# A nanobody against a putative ethyl tert-butyl ether degradation protein

The target was a putative ethyl tert-butyl ether degradation protein from Xylariales.

Target sequence: MSATPRTTISISYPQGTKFDMDYYLTKHMPLARAKWAQYGLKGCKVVQYGGADGAPYSVQSLLDFDSAEGWTRAVASPEAQDVMADVANFADKRPSMWVGGTVKEESC

Starting nanobody: QVQLVESGGGLVQAGGSLRLSCAASGFELVYSVFHWYRQAPGKEREWVAAIVTGIGVTHYADSVKGRFTISRDNAKNTVYLQMNSLKPEDTAVYYCNVFYFDRDGTFSLYWGQGTQVTVSA

Co-folded model of the target and the binder:
């Protein structure tokens, strides 16, 4: 019996963060994929928001894990240290992270 | 200020048991993952076990499954590693580490100073 649902991790960087998007897309996200694919990381979406709309975040990534157990193993793993430590190389503020159960994913 | 203090290490004969403690201070947990790592002389640091303190879910390295148990006491803000059936290859400095999310979801990573475990033949 499946113990956990498919899982979305939101990672959000506050407005005003000095953020190196080129590093993030070309170095950090490949690092996260390389380290966490073994734990069920299946994909990501990276979003950049305008500041004029009052959005509380300037950059947000949504990580798609095939289960909540996979996410738990990823953050409990030795590889998590490499991924989390790399944040200082592209952002001057720490992100906020939230874990959600994916209720539906649909292409329209 | 977050601090992690390990204790409970020592010298024990093979087949024996030890219980390590990692006392945390300076934060209230909303969601966190505590780890035990170990490092033997001349070797890379090796992950041992983890616990997600909010829900109590545990994970173990294959080399320690069935012998080691990670647990928590949220009232004492302390995580434990019960080590049974110890072997000489378990000899190492044991470190605790926490990946911590505060109330707004911001993460932090902290390490303890380590405690020596020595298992004699």
């Amino acid at each position: 019996m499946s113990a956990t649902p498919r899982t979305t991790i939101s990672i959000s960087y506050p407005q005003g963060t000095k953020f190196d998007m080129d590093y993030y897309l070309t170095k950090h996200m490949p690092l996260a994929r390389a380290k966490w694919a073994q734990y069920g990381l299946k994909g990501c979406k990276v979003v950049q928001y305008g500041g004029a709309d009052g959005a509380p975040y300037s950059v947000q990534s949504l990580l798609d894990f095939d289960s909540a157990e996979g996410w738990t193993r990823a953050v409990a793993s030795p590889e998590a240290q490499d991924v989390m430590a790399d944040v200082a190389n592209f952002a001057d503020k720490r992100p906020s992270m939230w874990v959600g159960g994916t209720v539906k994913e649909e292409s329209c | 200020q977050v601090q992690l203090v390990e204790s409970g290490g020592g010298l024990v004969q093979a087949g024996g048991s030890l219980r390590l403690s990692c006392a945390a201070s300076g934060f209230e947990l909303v969601y966190s993952v505590f780890h035990w790592y170990r490092q033997a002389p001349g070797k890379e640091r090796e992950w041992v076990a983890a616990i997600v303190t909010g829900i109590g879910v545990t994970h173990y390295a294959d080399s320690v499954k069935g012998r080691f148990t990670i647990s928590r006491d949220n009232a004492k803000n302390t995580v434990y590693l019960q080590m049974n059936s110890l072997k000489p290859e378990d000899t190492a400095v044991y470190y605790c580490n926490v990946f911590y999310f505060d109330r707004d979801g911001t993460f932090s990573l902290y390490w303890g100073q380590g405690t020596q475990v020595t298992v004699s033949a």

All structures were modelled, and effects on binding were predicted from those models rather than measured. Numbering is sequential along each chain, with no antibody scheme.

The starting design covered a helical stretch of the target and a nearby strand. Its Val33, His35, Ala50 and His59 gathered around target Ala76, while framework Tyr37 and Trp47 met target Pro78. CDR3 followed the strand, laying Phe99, Phe101 and Phe107 over the surface around target Met84 and Met97.

## CDR3 and the methionine patch

The first mutant changed phenylalanine 101 to tyrosine, and predicted binding was reduced. Phe101 had rested on target Met97, whereas the mutant could not be placed reliably. A hydroxyl may be unwelcome on this nonpolar surface.

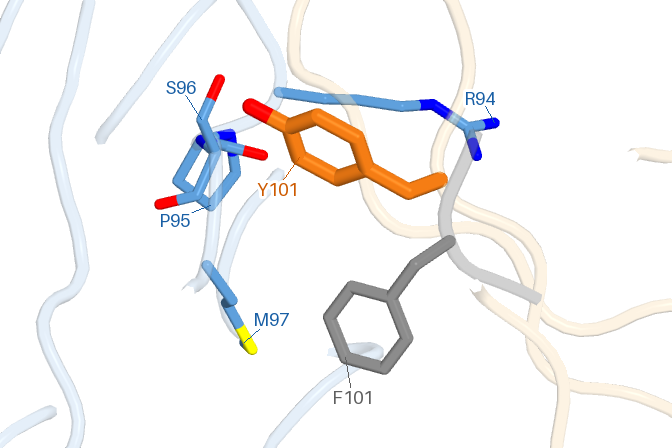
Phenylalanine 101 to tyrosine, overlaid on the earlier pose near target Ser96 and Met97, with the old side chain gray, the new one orange and target residues blue. In every panel, a dashed line is a polar contact in that particular model; the description keeps to bonds found in a majority of the models.

Changing phenylalanine 107 to tryptophan also lowered computed binding. Phe107 had nestled among target Met84, Val87, Pro95 and Met97. The mutant's pose was uncertain, so crowding by the larger ring is only a guess.

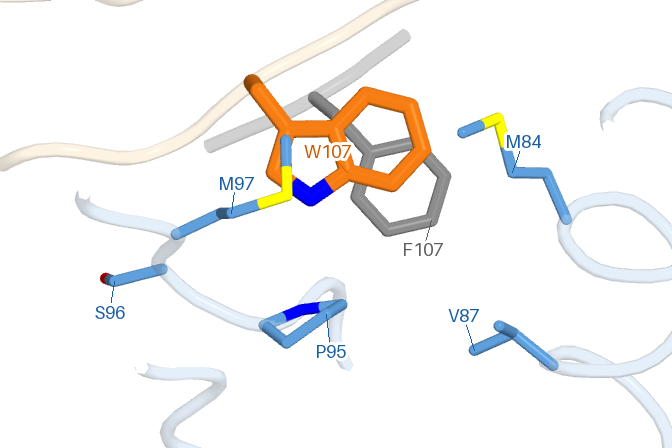
Phenylalanine 107 to tryptophan, with target Met84, Val87, Pro95 and Met97.

Threonine 106 to leucine was predicted to boost binding. Both residues lay against target Arg94, but leucine may better cover the hydrocarbon part of that side chain. Binder Leu109 gained contact with target Ala85, while Phe99 left target Val75. This mutant became the working design.

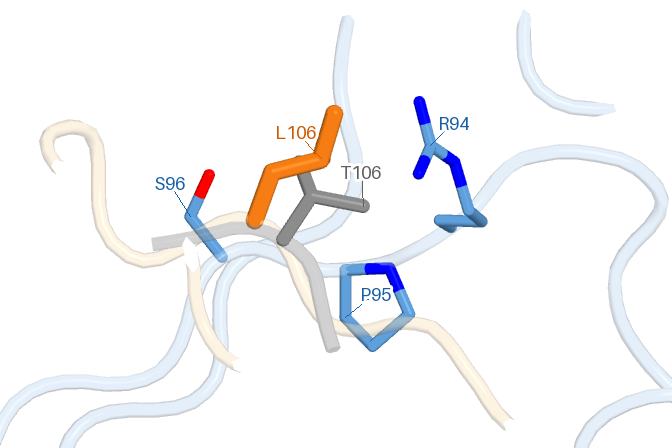
Threonine 106 to leucine, beside target Arg94, Pro95 and Ser96.

With leucine 109 changed to histidine, computed binding went down. Leucine had sat against target Met84 and Ala85, which histidine only grazed, and binder Phe107 lost target Pro95. A polar ring probably suits this greasy spot less well.

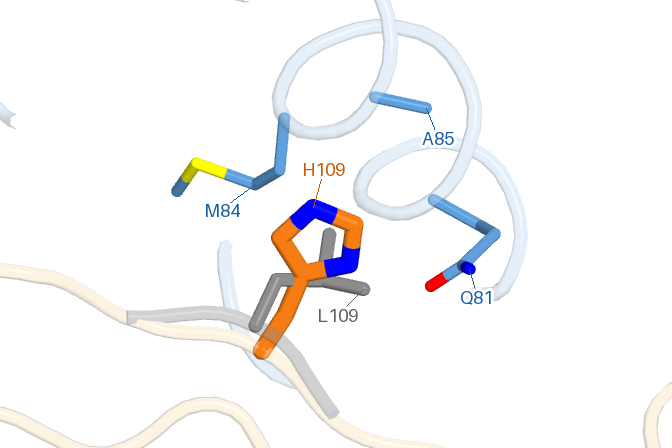
Leucine 109 to histidine, near target Gln81, Met84 and Ala85.

## CDR2 and the helical face

Valine 52 to threonine was expected to reduce affinity. Valine had leaned on target Thr72, but threonine, similar in shape and more polar, merely brushed Thr72 and Ala76. Binder Phe107 and Leu109 also lost contacts, suggesting that a small change here can shift the whole fit.

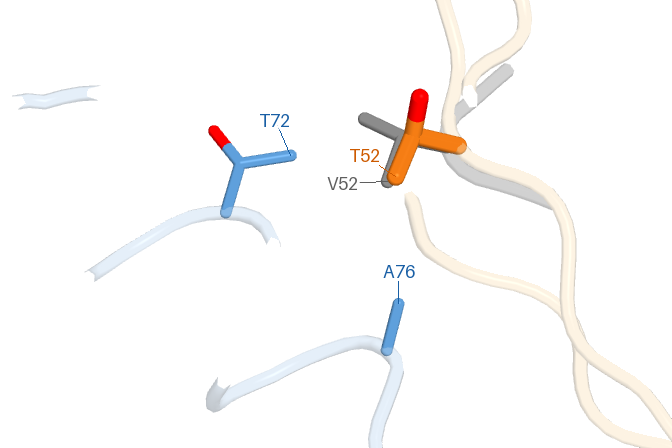
Valine 52 to threonine, with target Thr72 and Ala76.

Next door, threonine 53 to valine greatly improved predicted binding and was carried forward. Neither residue made lasting contact with the target, although binder Phe101 gained target Met84. The contacts hardly explain so large an effect; an influence on loop shape is possible.

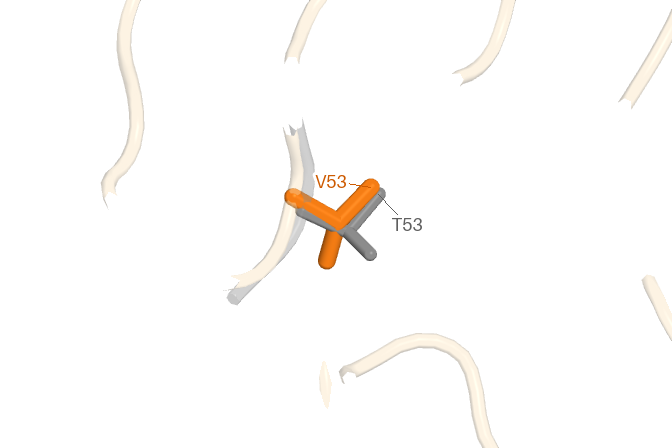
Threonine 53 to valine, with no target residue near enough to draw.

Computed binding fell sharply when histidine 59 was changed to glycine. In the working design, histidine lay against target Arg73, and glycine had no side chain to replace it. CDR3 also lost contacts with target Met84, Pro95 and Trp98, so the ring may have steadied the overall pose.

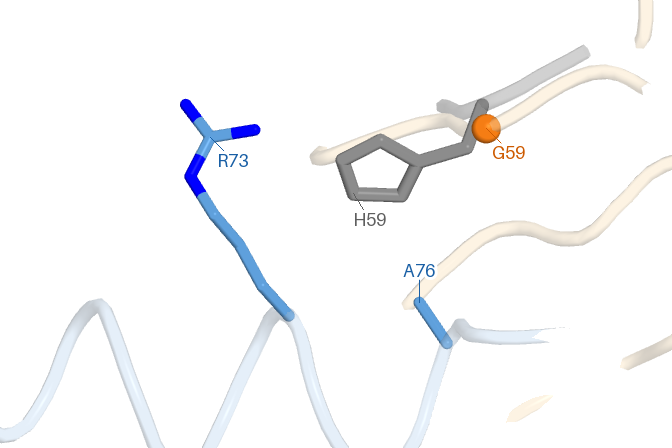
Histidine 59 to glycine, near target Arg73 and Ala76.

## The hydrophobic patch and the helix edge

Phenylalanine 107 to leucine was predicted to diminish binding greatly. Leucine kept target Met84 and Met97 and the backbone hydrogen bond with Pro95, but lost the packing against that proline. Binder Phe101 also lost target Met84. New hydrogen bonds, including one to target Arg94, apparently could not replace the fit of the flat ring.

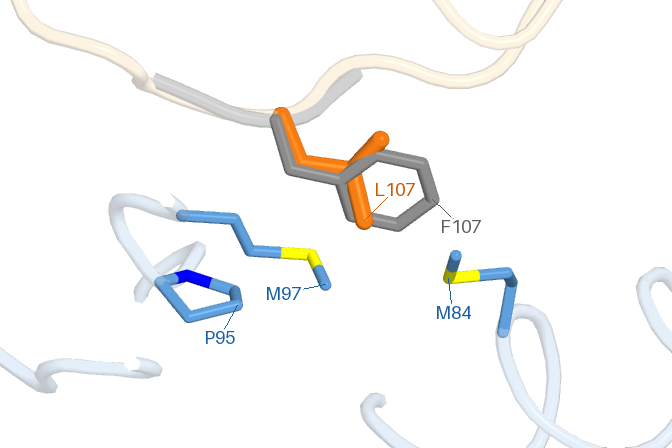
Phenylalanine 107 to leucine, among target Met84, Pro95 and Met97.

Phenylalanine 34 to valine, together with valine 57 to tyrosine, was expected to enhance affinity. Position 34 made no steady target contact before or after. Neither had Val57, but Tyr57 reached target Thr72, Arg73 and Ala76, while binder Val33 lost Ala76. The tyrosine's reach is a plausible explanation, though neither change was tested alone. Both joined the working design.

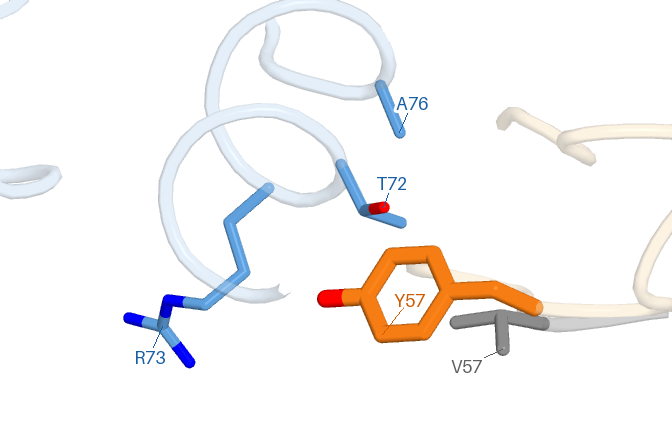
Valine 57 to tyrosine, with target Thr72, Arg73 and Ala76.

## The strand and the helix around Ala76

Pairing valine 33 to methionine with leucine 106 to glutamine strongly reduced predicted binding. Methionine kept valine's contact with target Val75, and glutamine stayed against target Arg94 while adding hydrogen bonds to it. However, binder Phe101 and Leu109 both lost target Met84. That lost packing may have outweighed the polar gains, but either change could be responsible.

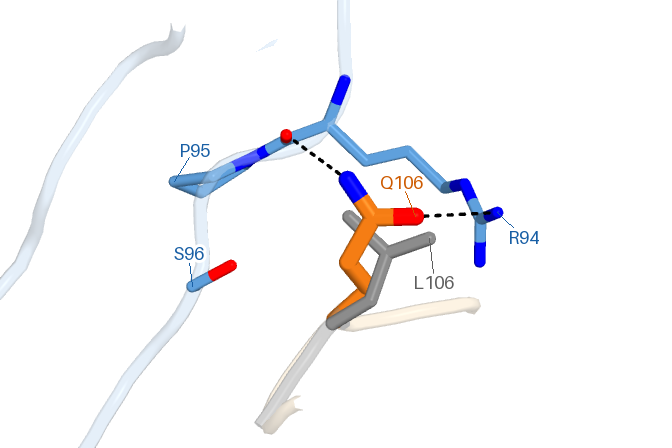
Leucine 106 to glutamine, beside target Arg94, Pro95 and Ser96.

Predicted binding was essentially unchanged by tyrosine 100 to aspartate combined with arginine 103 to glutamate. Position 100 had no lasting target contact with either residue, and position 103 only skimmed target Trp98. The pair was not kept.

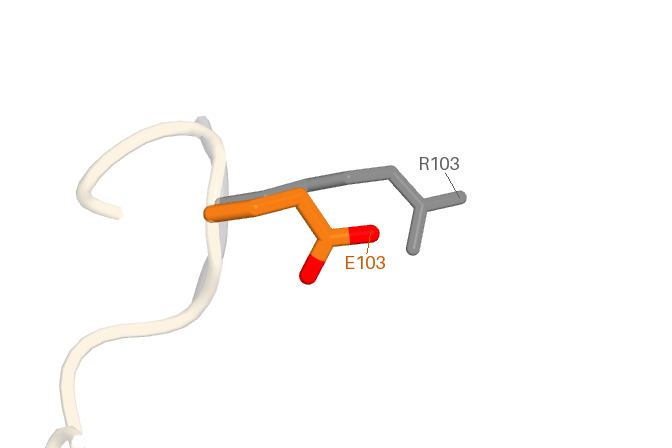
Arginine 103 to glutamate, with no target residue close enough to show.

Arginine 103 to aspartate alone likewise left computed binding about level and was not adopted. Aspartate, like arginine, scarcely met target Trp98, so charge seems to matter little at this peripheral position.

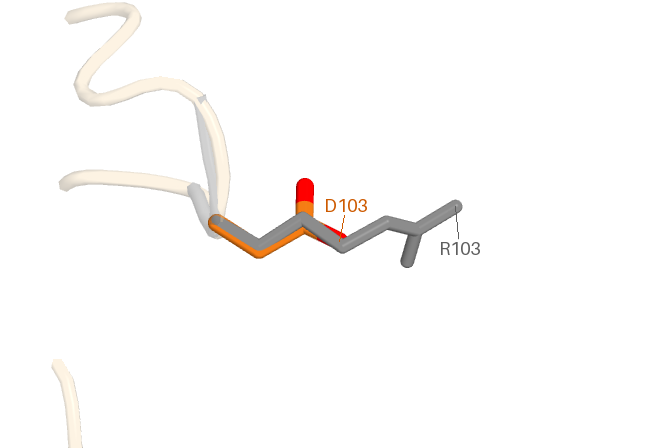
Arginine 103 to aspartate, with no target residue within drawing range.

Alanine 50 to histidine was expected to reduce affinity severely. Alanine had sat directly against target Ala76, and the mutant yielded no dependable pose. There may be no room for a ring where the partners approach so closely.

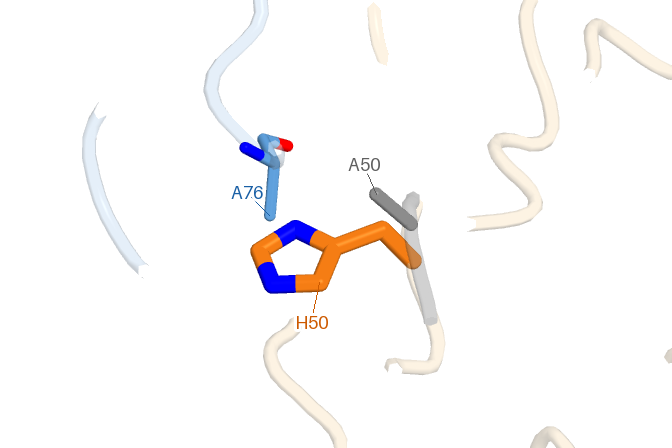
Alanine 50 to histidine, next to target Ala76.

When tyrosine 57 to leucine was combined with glycine 105 to arginine, computed binding dropped steeply. Leucine gave up the tyrosine's contacts except for a faint touch on target Thr72. Arginine preserved glycine's backbone pairing with target Met97, added a hydrogen bond there and met target Trp98, but binder Asp104 lost its bond to Trp98. Either site could account for the drop.

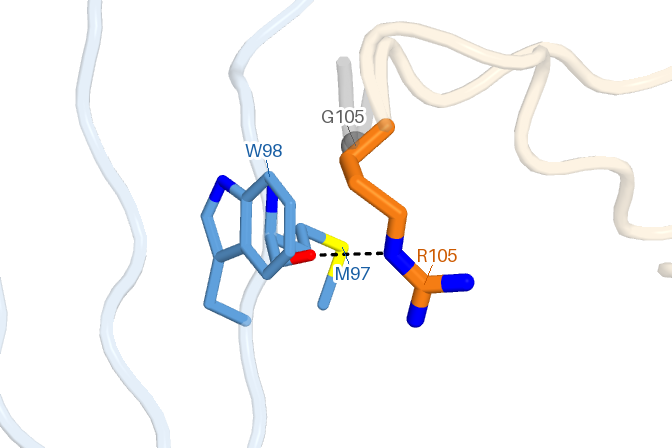
Glycine 105 to arginine, with target Met97 and Trp98.

Valine 52 to glycine with leucine 106 to isoleucine was predicted to diminish binding greatly. Glycine lost valine's light contacts with target Thr72, Val75 and Ala76, while isoleucine stayed against target Arg94. A looser CDR2 or the branching of isoleucine may have hurt; the contacts do not settle it.

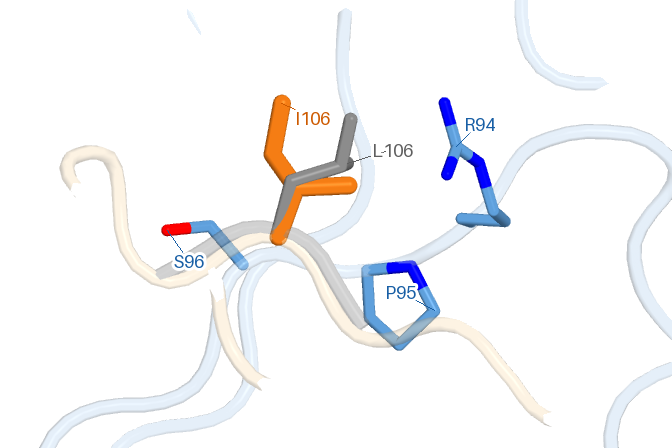
Leucine 106 to isoleucine, near target Arg94, Pro95 and Ser96.

Phenylalanine 107 to tryptophan, now made in the current working design, caused a large fall in predicted binding. Tryptophan retained target Met84 and Pro95 and reached Val87, but lost Met97. Binder Phe101 and Leu109 both lost target Met84, suggesting that the bulkier ring disturbed its neighbors.

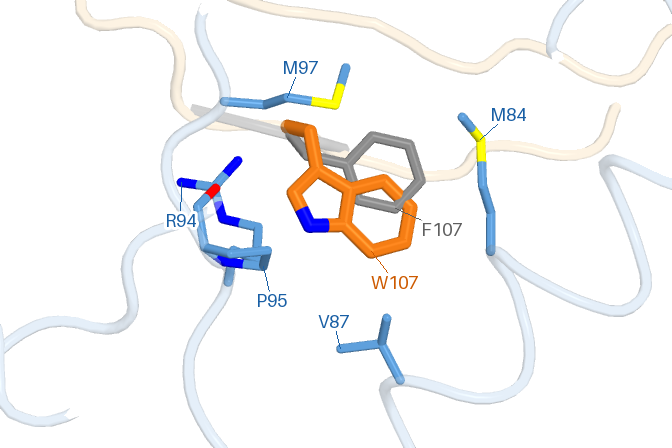
Phenylalanine 107 to tryptophan, among target Met84, Val87, Pro95 and Met97.

## What the target wants

The best design carried phenylalanine 34 to valine, threonine 53 to valine, valine 57 to tyrosine and threonine 106 to leucine. Its predicted binding was far better than at the start, and its interface was modelled with confidence.

Final nanobody: QVQLVESGGGLVQAGGSLRLSCAASGFELVYSVVHWYRQAPGKEREWVAAIVVGIGYTHYADSVKGRFTISRDNAKNTVYLQMNSLKPEDTAVYYCNVFYFDRDGLFSLYWGQGTQVTVSA

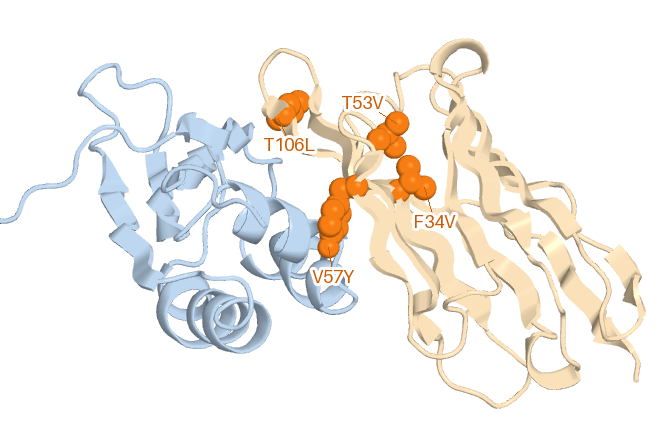
The final complex, with the target pale blue, the binder pale orange and side chains that differ from the start as orange spheres.

The predictions favor a nonpolar CDR3 cluster over target Met84 and Met97, built from Phe99, Phe101, Phe107 and Leu109. Position 107 preferred phenylalanine to both a larger and a smaller residue, and more polar replacements at 101 and 109 fared worse. Alongside, binder Leu106 covered target Arg94, while the CDR3 backbone hydrogen-bonded to target Pro95, Met97 and Trp98.

On the helical face, the predictions favor a small residue at binder position 50, valine at 52 and histidine at 59. They also favor valine at 53, away from the target, and more tentatively tyrosine at 57. Position 103 tolerated charge reversal. The changes to avoid are bulk against target Ala76, glycine in place of supporting CDR2 side chains, and trading hydrophobic fit for extra hydrogen bonds.